# Design review: a nanobody against CpcD

The starting design was a 124-residue nanobody that laid its CDR loops against CpcD from Oscillatoria sp. FACHB-1407.

Target sequence: MGNFMTFEERLEESHKACSKVSIRQRGEKLSIRGTFPPRPGDGERYKSYEISTDKPANPVGLKMAAAIASETDNLLIRDKFEWGPYLKGKQKPPERVWK

Starting nanobody: QVQLQESGGGLVQAGGSLRLSCTVSGRTSFFSLLGWFRQAAGKGREFVAAMGTSFSFTYHTDSVKGRFTISKDSAKNTMYLQMNSLKPEDTAVYYCAHNSDIADLLKPEEYDNWGQGTQVTVSS

Computed backbone of the complex, before any changes:
């Protein structure tokens, strides 16, 4: 390697500490992927899901996506993950302003 | 649907400190960002700092890095901007802003909800 990390190398490094999720590049945006409890109406088993972060595939966007992944990983580890705050759409009531 | 209210602006001497507050009401998502922007007379709105509402992320523009610190108190639904070592160049109306779908945190047009602004004036 040269003196600088590539974006791809930064991406791989950004989720190394995560045990349940990883970061994926999808075009110009970043997503997180992992095994989650089922979404409402999607059965009872944990399933593989990919969640768009809407953050751009660039250094600042990766920093944001990494923080999202870290918090999501922590919620999964502690068995505290809930879909509500992650779901977008007008048919669900919003969560509280802060958790 | 999110409502924002700034406070804490005022007149301060160069080298002094102020703490701005932004009280947030309404509902956010896990992906929401809160930001501080400022607008000097005759200029556009300039990004200052931003943070995640539900994840541990902060970002400061280079010109304020080390002098300004964004933070929050989730129990009070309030974001803060601690401004230290103030310079006359920091004189502006400061705004807090929010959106849940922000891709580029630096662009004011990506923020849908804005406070009314609070004036900060730094005298030499």

Numbering runs sequentially along each chain and follows no antibody scheme. In CDR1, Phe30 and Phe31 sat against a patch around target Ile68 and Tyr86. Binder Leu33, Phe55, Phe57 and Tyr59 lined the target helix from Val60 to Ile68. CDR3 lay beside target Asp54 and Lys55, and part of the framework met target Val97 and Trp98.

Every structure and outcome here reflects a computational prediction, with nothing measured in a laboratory. Each mutant was made from, and compared with, the best design so far, called the template.

## 1. Phe31→Leu and Phe57→Trp

The mutant with Phe31→Leu and Phe57→Trp was predicted to bind far less tightly than the template. Binder Phe31 had nestled among target Ile51, Thr53, Ile68, Tyr86 and Lys88, while Phe57 in CDR2 covered target Lys63 and Met64. The mutant could not be placed reliably, and neither mutation could be singled out.

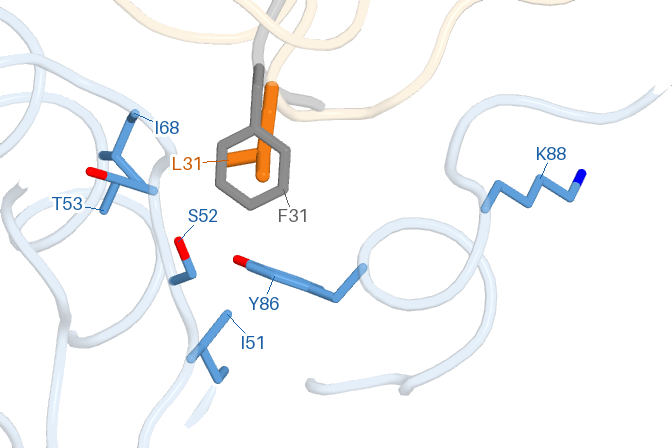
Phe31→Leu, with the old side chain gray, the new one orange and target residues, including Ile51, Ile68 and Tyr86, blue. In every panel, a dashed line is a polar contact in that particular model; the text counts only contacts that most of the models share.

## 2. Thr28→Asn and Ser29→Ile

With Thr28→Asn and Ser29→Ile in CDR1, modelled binding dropped sharply. Binder Thr28 had hydrogen-bonded to the backbone of target Val97, and binder Ser29 had grazed target Pro85. A branched isoleucine may have crowded the loop, but no dependable structure emerged to show it.

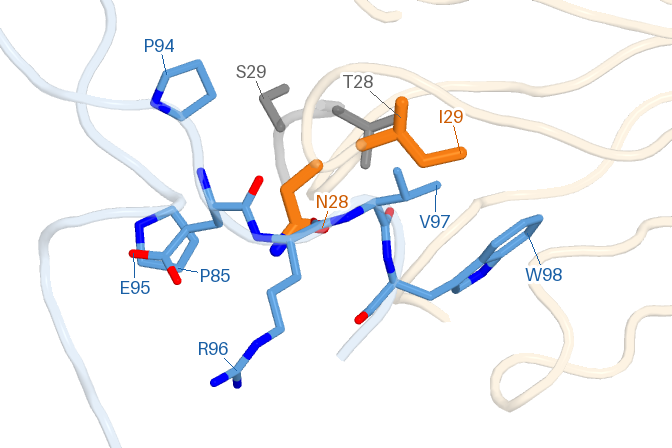
Thr28→Asn and Ser29→Ile, overlaid on the template's pose near target Pro85, Val97 and Trp98.

## 3. Ser56→Tyr and Asp101→Glu

Carrying Ser56→Tyr and Asp101→Glu, the binder formed a much weaker predicted interaction. Ser56 in CDR2 had only brushed target Ala67. Asp101 in CDR3 had formed a salt bridge with target Lys88, close to the like charge of target Asp54. Either larger side chain might have fitted poorly, though the mutant's placement was too uncertain to tell.

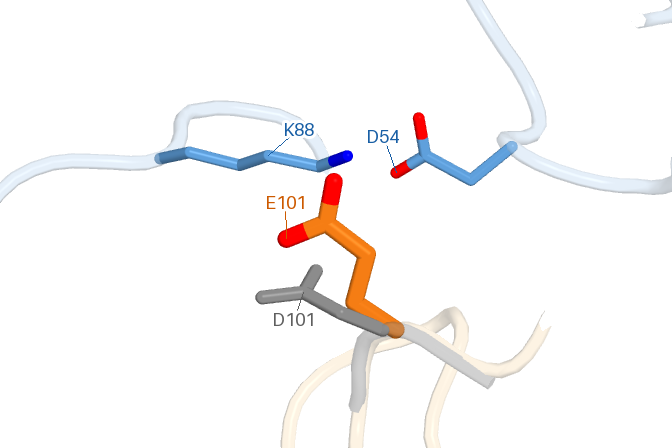
Asp101→Glu, overlaid on the template's pose beside target Asp54 and Lys88.

## 4. Phe57→Leu and Ile102→Leu

The Phe57→Leu and Ile102→Leu mutant was expected to bind far more loosely than the template. It removed the ring lying on target Lys63 and Met64 and reshaped a CDR3 residue involved in a backbone hydrogen bond with target Lys55. No clear binding mode remained, suggesting that hydrophobicity alone was insufficient at one or both positions.

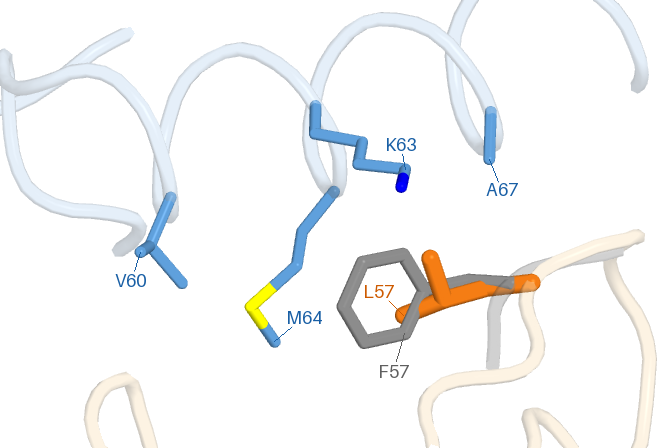
Phe57→Leu beside target Val60, Lys63, Met64 and Ala67.

## 5. Phe55→Leu and Ala103→Pro

Phe55→Leu and Ala103→Pro were tried together, and predicted binding fell steeply. Binder Phe55 had rested on target Ala67 and Ile68, whereas binder Ala103 made only glancing contacts. The mutant found no settled position, which could reflect lost helix coverage or a proline constraining CDR3.

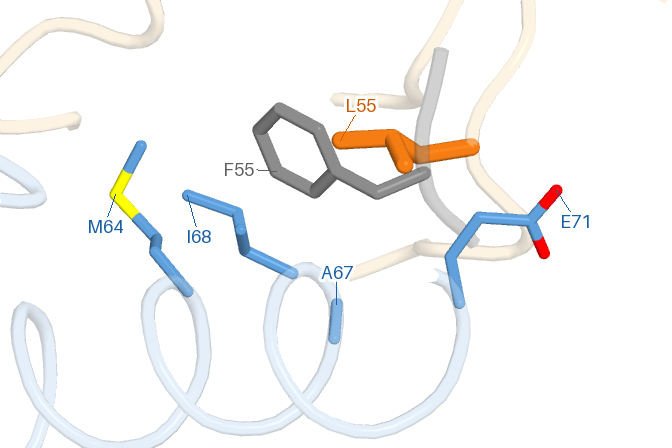
Phe55→Leu beside target Met64, Ala67, Ile68 and Glu71.

## 6. Phe30→Arg and Phe31→Leu

With Phe30→Arg and Phe31→Leu, the computed interaction roughly matched that of the template, which was retained. Binder Arg30 gave up target Ile68 but formed a salt bridge with Glu71, reached Leu75, and kept Pro85 and Tyr86. Binder Leu31 lost target Ile51 and Lys88. The pose shifted, bringing binder Phe55 onto target Met64 and taking binder Tyr59 off target Val60. The new charge pair may have offset the lost packing.

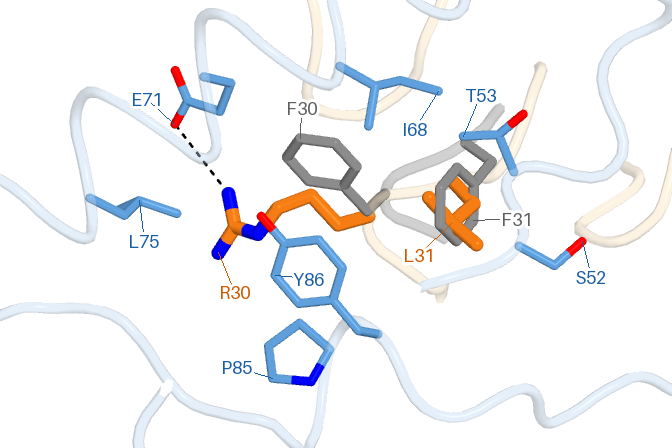
Phe30→Arg and Phe31→Leu among target Thr53, Ile68, Glu71, Leu75, Pro85 and Tyr86.

## 7. Phe30→Gly

Taken alone, Phe30→Gly was predicted to weaken binding greatly. The ring had lain against target Ile68, Glu71, Pro85 and Tyr86, with a backbone hydrogen bond to Pro85 alongside. Glycine removed the side chain and probably loosened CDR1, and no trustworthy complex resulted.

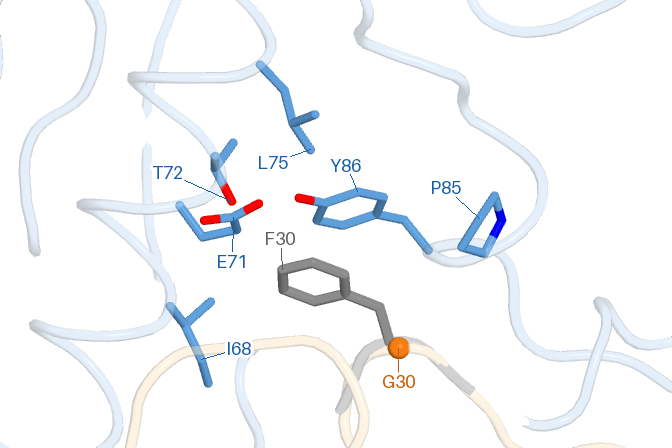
Phe30→Gly, overlaid on the template's pose near target Ile68, Glu71, Pro85 and Tyr86.

## 8. Thr28→Ser and Phe57→Tyr

With Thr28→Ser and Phe57→Tyr, modelled binding rose, and this mutant became the template. Binder Ser28 lost the hydrogen bond to target Val97, while binder Tyr57 stayed on target Lys63 and Met64. As the pose shifted, binder Arg27, Phe30 and Phe55 gained target Lys88, Leu75 and Met64, respectively. Binder Phe31 and Asp101 released target Lys88, and binder Tyr59 left target Val60. The gain may have come from this reseating, but neither mutation was isolated.

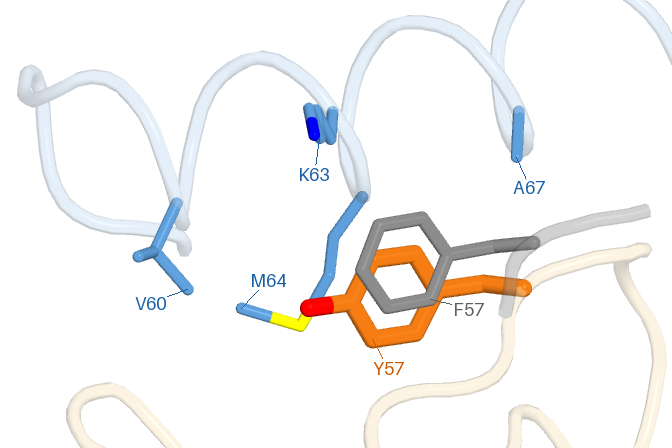
Phe57→Tyr beside target Val60, Lys63, Met64 and Ala67.

## 9. Phe30→Leu and Phe31→Leu

Carrying Phe30→Leu and Phe31→Leu, the binder had a far weaker predicted interaction than the new template. The two rings had spanned the target from Ile51 across Ile68 and Tyr86 to Leu75. Smaller leucines probably could not fill that surface, although their own contacts remained unresolved.

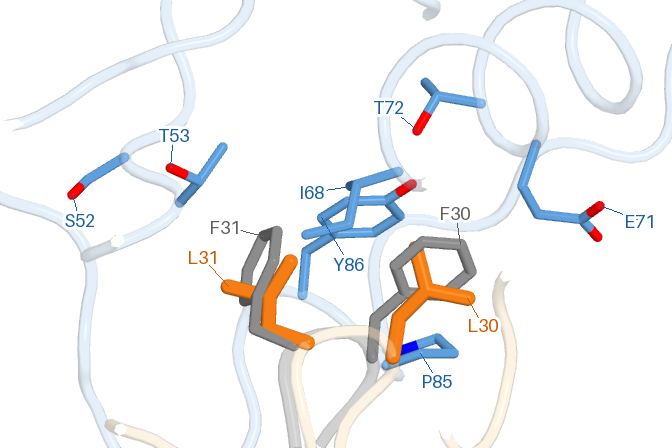
Phe30→Leu and Phe31→Leu among target Thr53, Ile68, Glu71, Pro85 and Tyr86.

## 10. Ser29→Gly and Phe30→Gly

The Ser29→Gly and Phe30→Gly mutant was expected to bind much less tightly. Binder Ser29 had only skimmed target Pro85 and Lys88, so losing the neighboring ring was the likelier cause, as mutant 7 suggested. Consecutive glycines may also have made CDR1 too flexible, and the binder had no well-defined placement.

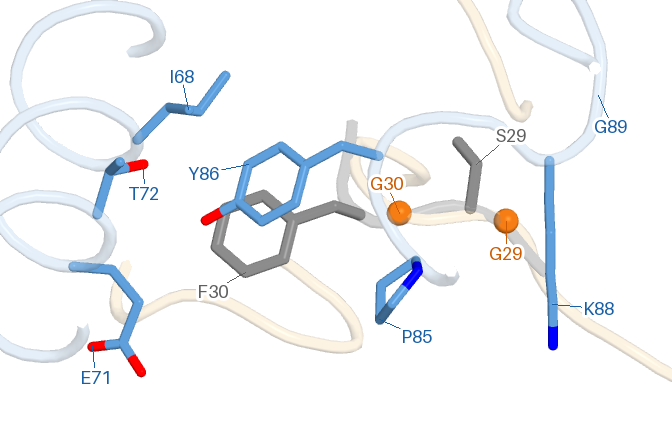
Ser29→Gly and Phe30→Gly near target Ile68, Glu71, Pro85, Tyr86 and Lys88.

## 11. Tyr57→Met

Tyr57→Met was tried alone, and computed binding dropped heavily. The tyrosine had covered target Lys63 and Met64, and methionine gave no convincing arrangement. This stretch of helix appeared to suit a flat, rigid ring better than a flexible chain.

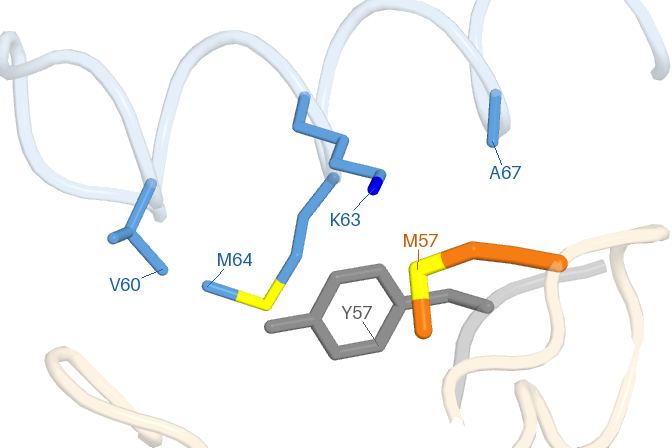
Tyr57→Met beside target Val60, Lys63, Met64 and Ala67.

## 12. Ser29→Trp

With Ser29→Trp, the binder's predicted interaction was far weaker than the template's. The serine's light contact with target Pro85 and Lys88 did not necessarily mean there was spare room. Tryptophan may have crowded the loop, though the complex was too uncertain to confirm a clash.

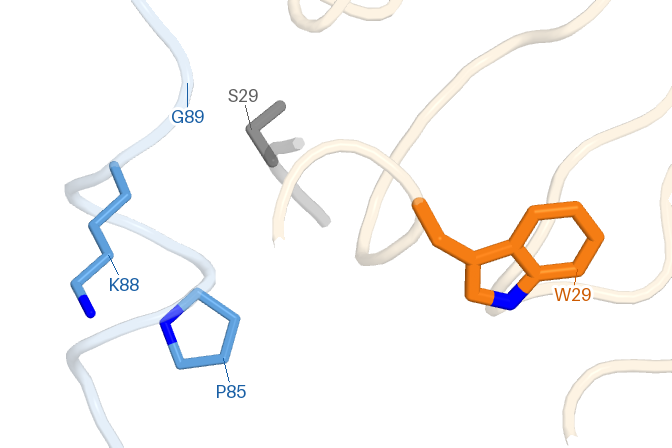
Ser29→Trp, overlaid on the template's pose near target Pro85, Lys88 and Gly89.

## 13. Phe31→Leu

On its own, Phe31→Leu was predicted to loosen binding severely. The ring had contacted target Ile51, Thr53, Ile68 and Tyr86, and without it the binder could not be positioned reliably. Leucine probably underfilled the site, a cost that binder Arg30 may have masked in mutant 6.

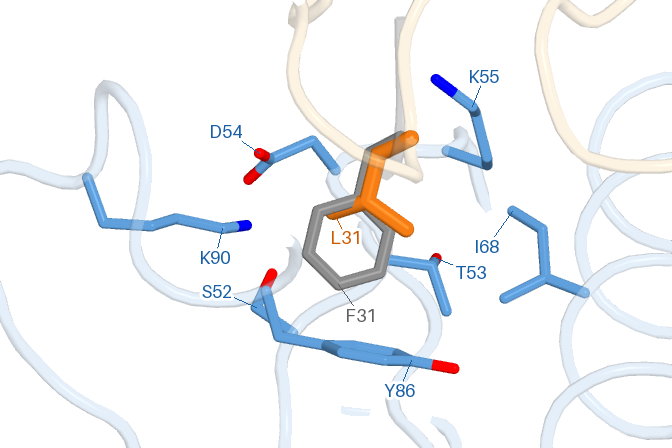
Phe31→Leu among target Thr53, Lys55, Ile68 and Tyr86.

## 14. Ala103→Asp

After Ala103→Asp in CDR3, modelled binding rose, and the mutation was carried forward. Alanine had scarcely reached target Lys29 and Pro56, whereas aspartate formed a salt bridge with Lys29. That charge pair apparently outweighed the loss of packing between binder Arg27 and target Lys88.

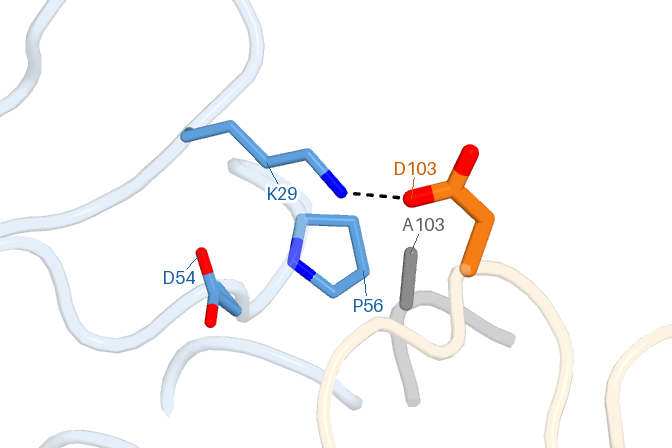
Ala103→Asp beside target Lys29, Asp54 and Pro56.

## 15. Arg27→Glu and Tyr57→Phe

Carrying Arg27→Glu and Tyr57→Phe, the binder formed a stronger predicted interaction and became the template. Arg27 in CDR1 had hydrogen-bonded to the backbone of target Leu87; glutamate instead lay against target Lys88 and formed a salt bridge. The restored binder Phe57 touched target Val60 as well as Lys63 and Met64, and binder Phe31 gained target Lys90. Reversing a positive charge near a lysine plausibly helped, but the two contributions were not separated.

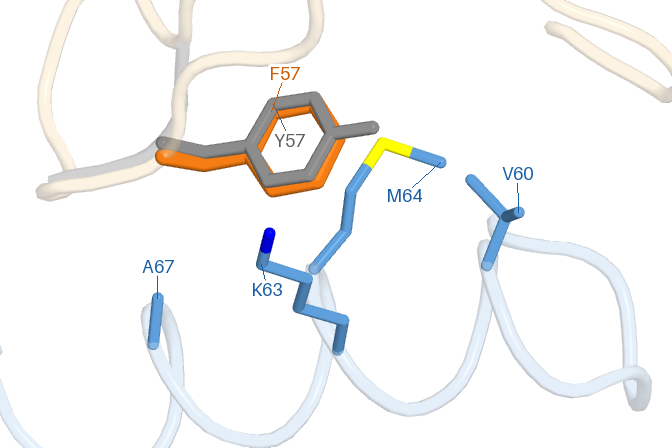
Tyr57→Phe beside target Val60, Lys63, Met64 and Ala67.

## 16. Ile102→Phe and Asp103→Leu

The Ile102→Phe and Asp103→Leu mutant was expected to bind less tightly than the template. Binder Phe102 settled against target Lys55 and Met64, where isoleucine had made only faint contacts, but binder Leu103 forfeited the salt bridge to target Lys29. The added packing seemingly did not repay that loss.

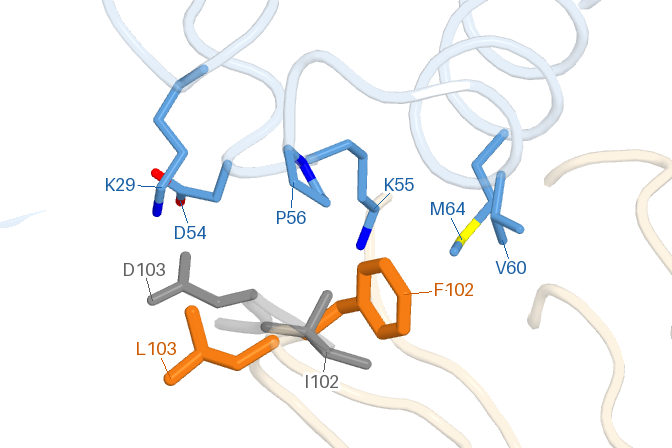
Ile102→Phe and Asp103→Leu near target Lys29, Lys55, Pro56 and Met64.

## 17. Phe31→Leu

Phe31→Leu was tried on the updated template, and predicted binding fell sharply. Leucine kept target Thr53 and Ile68 and the backbone hydrogen bond with Lys55, but lost Ile51, Tyr86 and Lys90. This supported the inference that the site needed the ring's full reach.

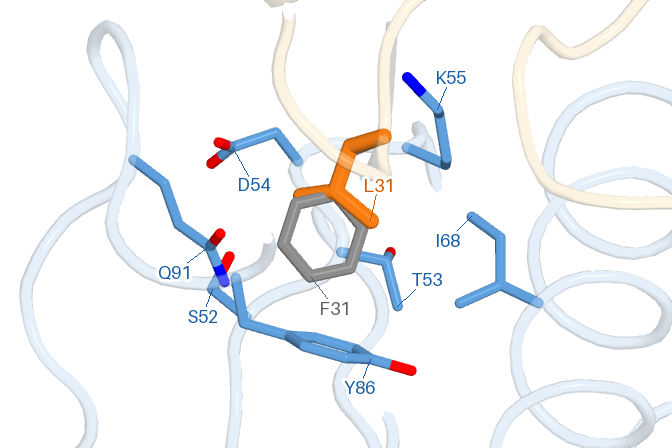
Phe31→Leu among target Thr53, Lys55, Ile68, Tyr86 and Gln91.

## 18. Glu27→Tyr and Asp103→Ile

With Glu27→Tyr and Asp103→Ile, the computed interaction was weaker than the template's. The salt bridges to target Lys88 and Lys29 gave way to marginal contacts. The pose shifted and brought binder Val24, Leu34 and Ser74 onto target Trp98, which apparently could not replace the charge pairs.

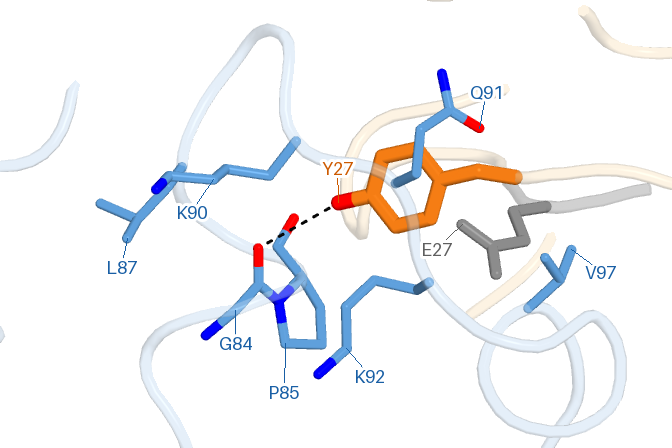
Glu27→Tyr near target Gly84, Pro85, Leu87, Lys92 and Val97.

## 19. Phe30→Tyr and Leu33→Phe

The Phe30→Tyr and Leu33→Phe mutant was predicted to bind far less tightly. Binder Phe30 had fitted against target Ile68, Glu71, Pro85 and Tyr86, and binder Leu33 against target Met64. Either enlargement might have overfilled its site, but without a credible structure the cause stayed open.

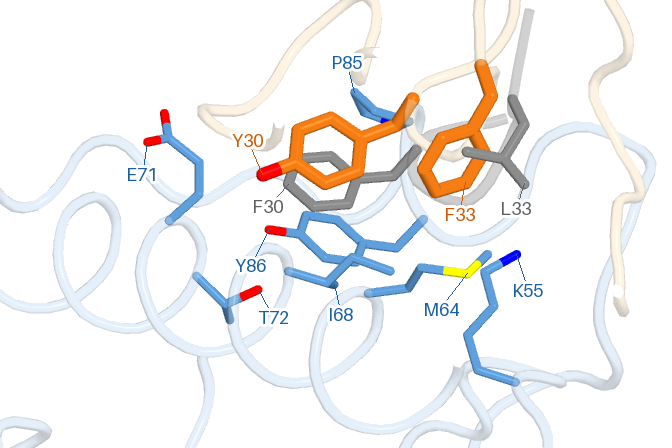
Phe30→Tyr and Leu33→Phe among target Met64, Ile68, Glu71, Pro85 and Tyr86.

## The best design and what the target favors

Mutant 15 was the best design, with a confidently modelled interface and far better predicted binding than the start. It carried Arg27→Glu, Thr28→Ser and Ala103→Asp, with position 57 back at phenylalanine.

Final nanobody: QVQLQESGGGLVQAGGSLRLSCTVSGESSFFSLLGWFRQAAGKGREFVAAMGTSFSFTYHTDSVKGRFTISKDSAKNTMYLQMNSLKPEDTAVYYCAHNSDIDDLLKPEEYDNWGQGTQVTVSS

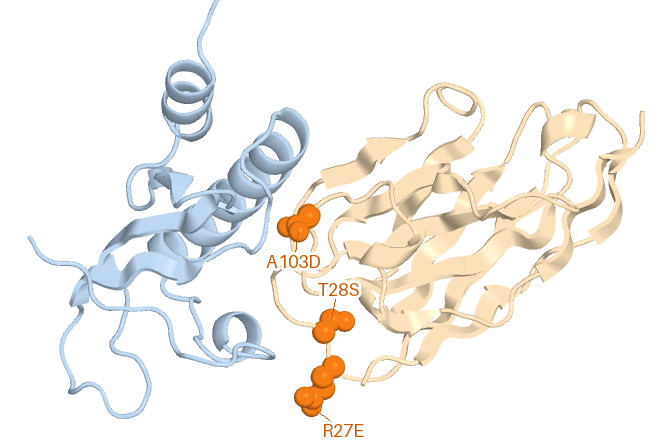
The final complex, with the target pale blue, the binder pale orange and the side chains that differ from the start as orange spheres.

The predictions favored an aromatic core, with binder Phe30 and Phe31 around target Ile68 and Tyr86, supported by binder Leu33, Phe55 and Phe57 along the helix bearing target Met64. Binder position 57 accepted phenylalanine or tyrosine. Arginine at binder position 30 was a possible alternative, though it was seen only alongside Leu31 and brought no net gain.

Around that core, they favored acidic side chains facing lysines: binder Glu27 at target Lys88, and binder Asp103, joined in the final design by Asp101, at target Lys29. Only Asp103 had its benefit shown by a single mutation.

The predictions argued against glycine at binder position 30, leucine alone at 31, methionine at 57 and a bulky residue at 29, and against trading the peripheral salt bridges for hydrophobic side chains.